The target was a DRBM domain-containing protein from Sistotremastrum: MPGQTEWQRFQALIRAHQFQTDDYLNKLNELAQQNHINLTWNDTSDGPSHDKLWQSYPTVGGEALGKFLQAAANRQAARGLSAREVYSQIRGL

The starting binder was a nanobody, numbered sequentially along its chain: EVQLVESGGGVVQPGGSLRLSCVASRIDYRIDGAAWYRQTPGNQRDWLATITYGGTAHYADSVKGRFTVSRDNAKNTVYLQMNSLRPEDTALYYCRDLVENYWGQGTLVTVSS

All the structures here were predicted, and every outcome came from comparing modelled interfaces, not from measurement.

We begin in the binder's CDR1 with G33N, at a glycine that only grazed the target's Q55. Predicted affinity was lower. The variant could not be placed on the target with confidence, so the reason was uncertain, though there may have been little room for a side chain.

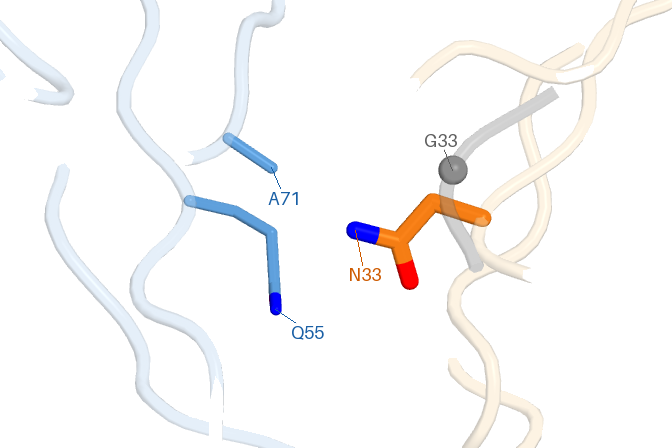
G33N near the target's Q55 and A71, with the old residue in gray, the new one in orange and target residues in blue. Dashes in these pictures mark polar contacts in a single prediction; a bond that most other predictions lack is treated as absent in the text.

G33Y put an aromatic ring at the same spot beside the target's Q55. This variant was predicted to bind worse. Its pose was also unreliable, but together the two results suggested that glycine's small size or backbone freedom mattered.

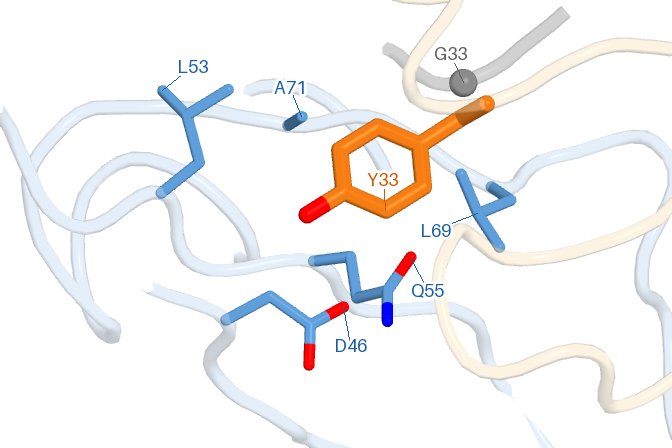
G33Y with the target's D46, L53, Q55, L69 and A71.

In CDR3, L98T replaced a leucine that rested against the target's L69. It was predicted to weaken binding. No trustworthy complex emerged; perhaps the shorter, more polar threonine covered that hydrophobic neighbor poorly.

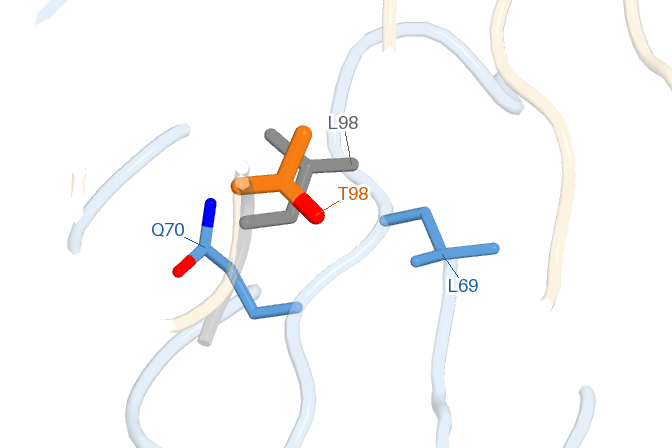
L98T beside the target's L69 and Q70.

L98F tried a ring against the target's L69 instead. Predicted affinity was about the same, and leucine stayed. Phenylalanine kept the contact, apparently an adequate nonpolar substitute, while the binder's G54 lost a backbone hydrogen bond to the target's D46.

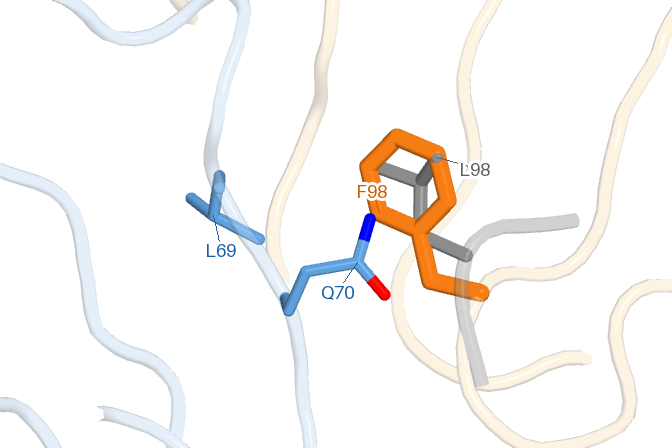
L98F beside the target's L69 and Q70.

Over in CDR2, H58W replaced a histidine lying against the target's Y57 and G66. It was predicted to improve binding, and this variant became the template. Tryptophan kept those partners and reached the target's L69, which the binder's T50 and L98 let go; T50 also lost its hydrogen bond to the G66 backbone. In CDR3, L98 gained a backbone-to-backbone hydrogen bond with the target's A71, and N101 a hydrogen bond to its Q70. The broader ring and the new bonds may both have helped.

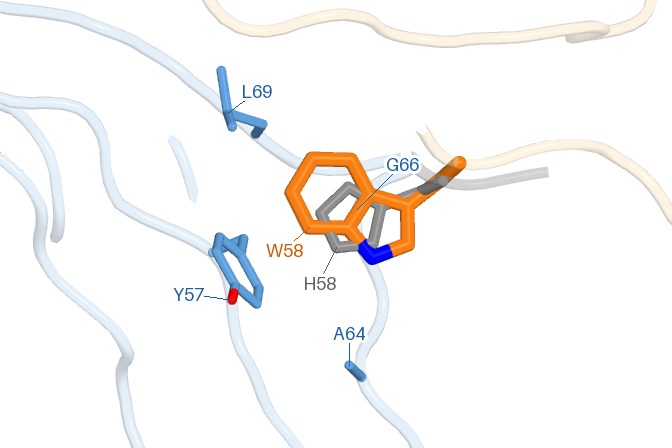
H58W with the target's Y57, A64, G66 and L69.

Nearby, T56E changed a threonine that had no consistent contact with the target. The variant was expected to be a stronger binder and took over as the template, carrying W58 with it. The glutamate merely brushed the target's Y57, so the contacts did not explain the gain.

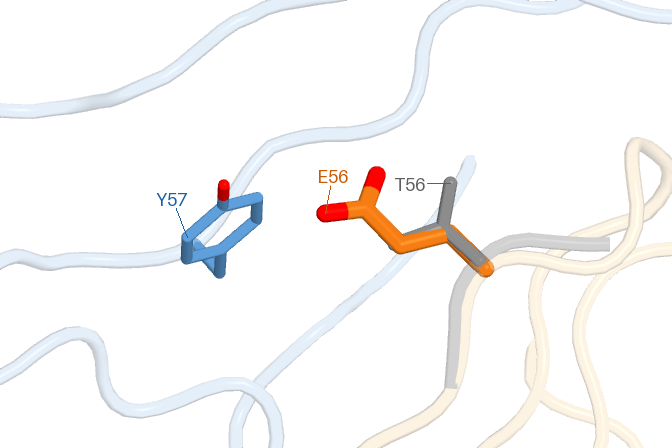
T56E near the target's Y57.

Y53I removed a CDR2 tyrosine that lay across the target's D46, G47 and P48. Predicted affinity was far lower. The model could not settle on a pose, but a branched aliphatic group was plausibly a poor stand-in for a flat ring on this stretch of the target.

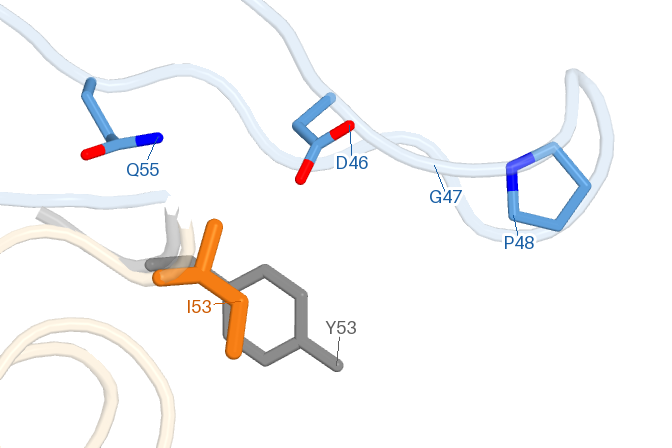
Y53I with the target's D46, G47, P48 and Q55.

Back in CDR3, R96W replaced the arginine that formed a salt bridge with E85, on a target helix. This was predicted to impair binding severely. Tryptophan scarcely reached E85, and although the binder's T52 picked up the target's L69, the CDR3 hydrogen bonds to A71 and Q70 disappeared. The charge pair had probably helped hold the loop in place.

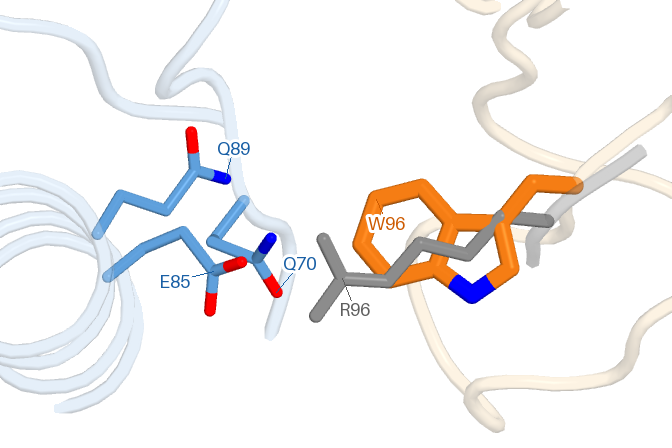
R96W with the target's Q70, E85 and Q89.

T52L changed a CDR2 threonine that sat against the target's Q55. The variant was predicted to bind much worse. With no dependable pose to inspect, we can only suspect that leucine was too bulky, or that the hydroxyl was missed.

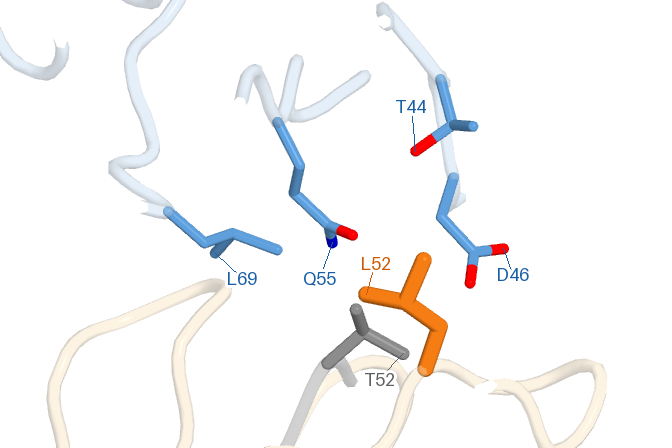
T52L with the target's T44, D46, Q55 and L69.

L98I came next. In the current template, this leucine again touched the target's L69, and its backbone bonded to A71. Predicted affinity was lower. Isoleucine contacted L69 and Q70, but the backbone bond was no longer seen. The binder's T52 shifted from the target's Q55 to L69, and W58 lost L69. Branching next to the backbone, as in threonine, may have suited this position poorly.

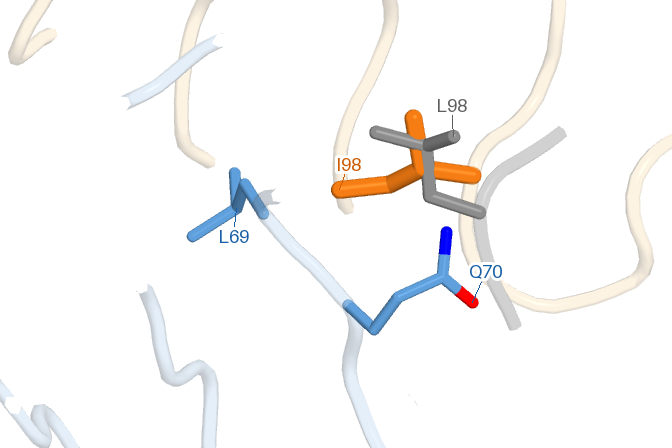
L98I beside the target's L69 and Q70.

Y53N put a small amide in place of the ring covering the target's D46, G47 and P48. It was expected to be a much weaker binder. Asparagine touched and hydrogen-bonded to D46, and its backbone bonded to Q55, but it left G47 and P48 uncovered. The binder's R30 also lost its hold on the target's P48 and D51, salt bridge included. A new hydrogen bond apparently could not make up for the ring.

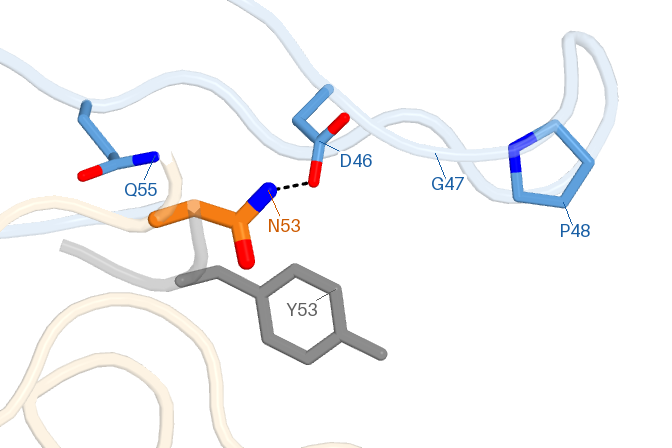
Y53N with the target's D46, G47, P48 and Q55.

L98E brought a negative charge to the position that met the target's L69 and A71. It was predicted to weaken binding. Glutamate preserved both interactions and added a hydrogen bond to Q70, yet the binder's R30, T52 and Y53 slipped off the target's P48, Q55 and G47, respectively. Holding a carboxylate against a leucine probably cost more than the new bond returned.

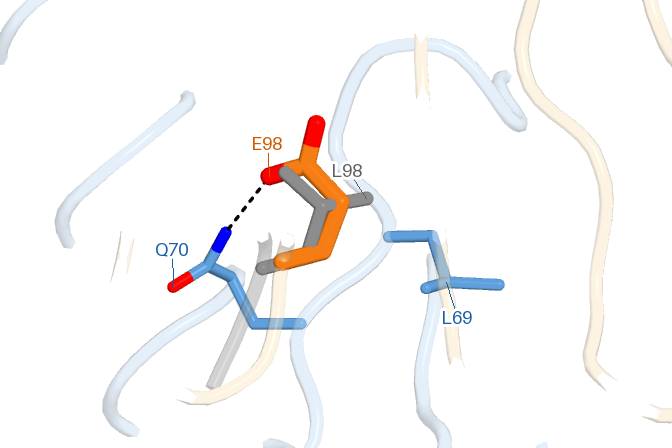
L98E beside the target's L69 and Q70.

Y53L offered leucine to the target's D46, G47 and P48 in place of tyrosine. This variant was predicted to bind far worse. Its placement was doubtful, but taken with isoleucine and asparagine, it suggested that neither hydrophobicity nor polarity was enough without the ring.

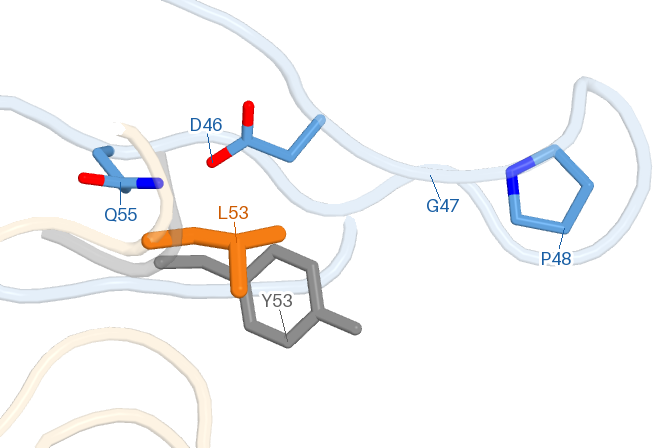
Y53L with the target's D46, G47, P48 and Q55.

V99F enlarged a CDR3 valine that, in the template, made only glancing contact with the target's L53 and A71. Predicted affinity was higher, and the variant became the template, keeping W58 and E56. Phenylalanine settled onto L53, A71 and A72, probably filling nonpolar space that valine had left open. The binder's D32 gained contact with the target's Q55 and A71, and T50 with G66, while R30, T52 and Y53 gave up P48, Q55 and G47, respectively.

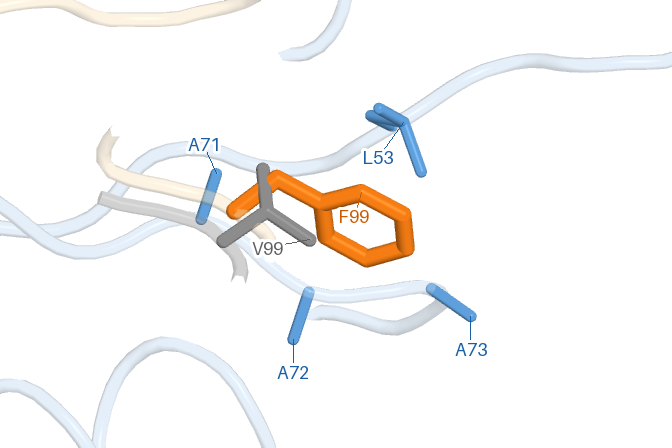
V99F with the target's L53, A71, A72 and A73.

Next door, L98Y replaced the leucine that still touched the target's L69 and bonded to its A71 backbone. It was predicted to impair binding greatly. Tyrosine lay against L69 and Q70 and hydrogen-bonded to the target's K67 backbone, but both the A71 bond and the bond from the binder's N101 to Q70 were gone. Since phenylalanine had been tolerated, the hydroxyl may have pulled the loop out of position, although the templates differed.

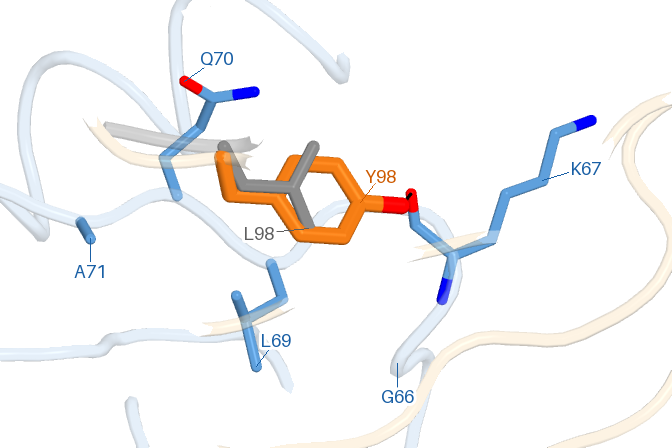
L98Y with the target's G66, K67, L69, Q70 and A71.

D32K reversed the charge of a CDR1 aspartate that touched the target's L53, Q55 and A71 and sat close to its similarly charged D46. The variant was expected to be a weaker binder. Lysine formed a salt bridge with the target's D51 and kept L53, but abandoned Q55 and A71. Despite added contacts from the binder's T52, Y53 and W58, the short aspartate's fit seemed to matter more than charge matching.

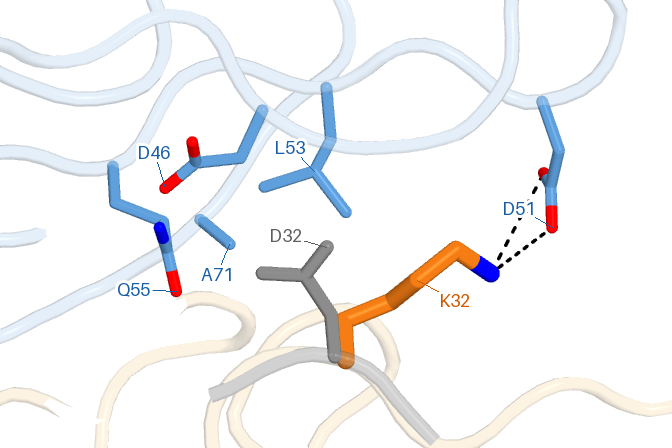
D32K with the target's D46, D51, L53, Q55 and A71.

R30Y replaced a CDR1 arginine that by now only hydrogen-bonded to the backbone of the target's D51. Predicted affinity was essentially unchanged, so arginine remained. Tyrosine leaned on the target's P48 instead, while the binder's Y53 regained G47, and G54 its backbone bond to D46. It looked like an even trade.

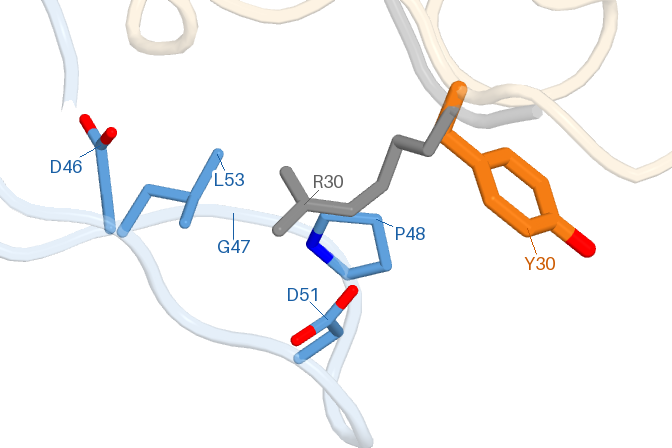
R30Y with the target's D46, G47, P48, D51 and L53.

R96Q put a neutral, polar side chain in place of the arginine paired with the target's E85. It was predicted to bind worse. Glutamine found no lasting partner, and the binder's N101 lost its hydrogen bond to the target's Q70. As with tryptophan, this pointed to a need for arginine's charge and reach.

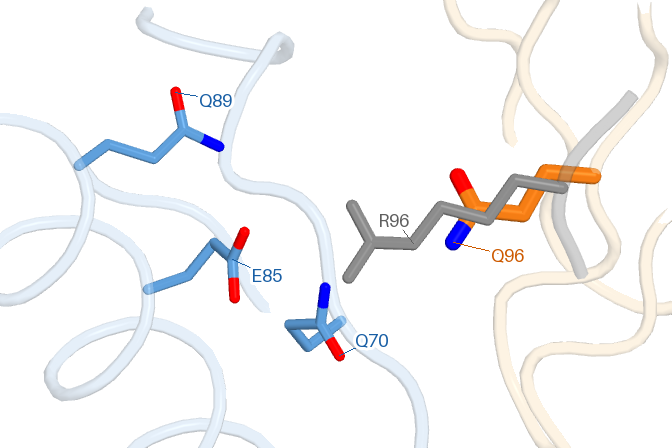
R96Q with the target's Q70, E85 and Q89.

The best design therefore combined T56E/H58W/V99F. Its interface was modelled with confidence, and its predicted affinity was far higher than that of the starting nanobody: EVQLVESGGGVVQPGGSLRLSCVASRIDYRIDGAAWYRQTPGNQRDWLATITYGGEAWYADSVKGRFTVSRDNAKNTVYLQMNSLRPEDTALYYCRDLFENYWGQGTLVTVSS

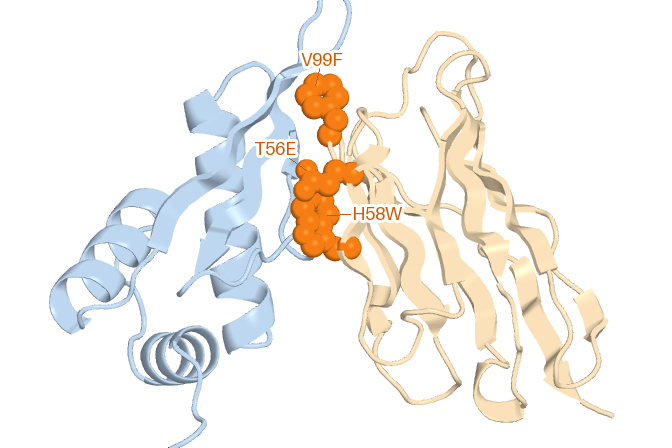
The final complex, with the target in pale blue, the binder in pale orange and the side chains that differ from the start as orange spheres.

So what did this target want? The predictions favored aromatic side chains at three binder positions: Y53 against the target's D46, W58 against its Y57 and G66, and F99 over its L53, A71 and A72. They favored arginine at binder position 96, paired with the target's E85. At 98, leucine served well beside the target's L69, with its backbone bonded to A71, and phenylalanine matched it in the starting design. Around these, the binder's W47 met the target's K67, T50 met G66, and N101 bonded to Q70. Glutamate was preferred over threonine at 56, for no visible reason, and position 30 accepted arginine or tyrosine.

The predictions argued against enlarging the binder's G33 or T52, though those poses were uncertain, and against removing the ring at 53 or the charge at 96. They also disfavored polar or beta-branched side chains at 98, and lysine for D32. A new hydrogen bond or salt bridge was not enough on its own: at 32, 53 and 98, variants made one, lost contacts elsewhere, and were predicted to bind worse.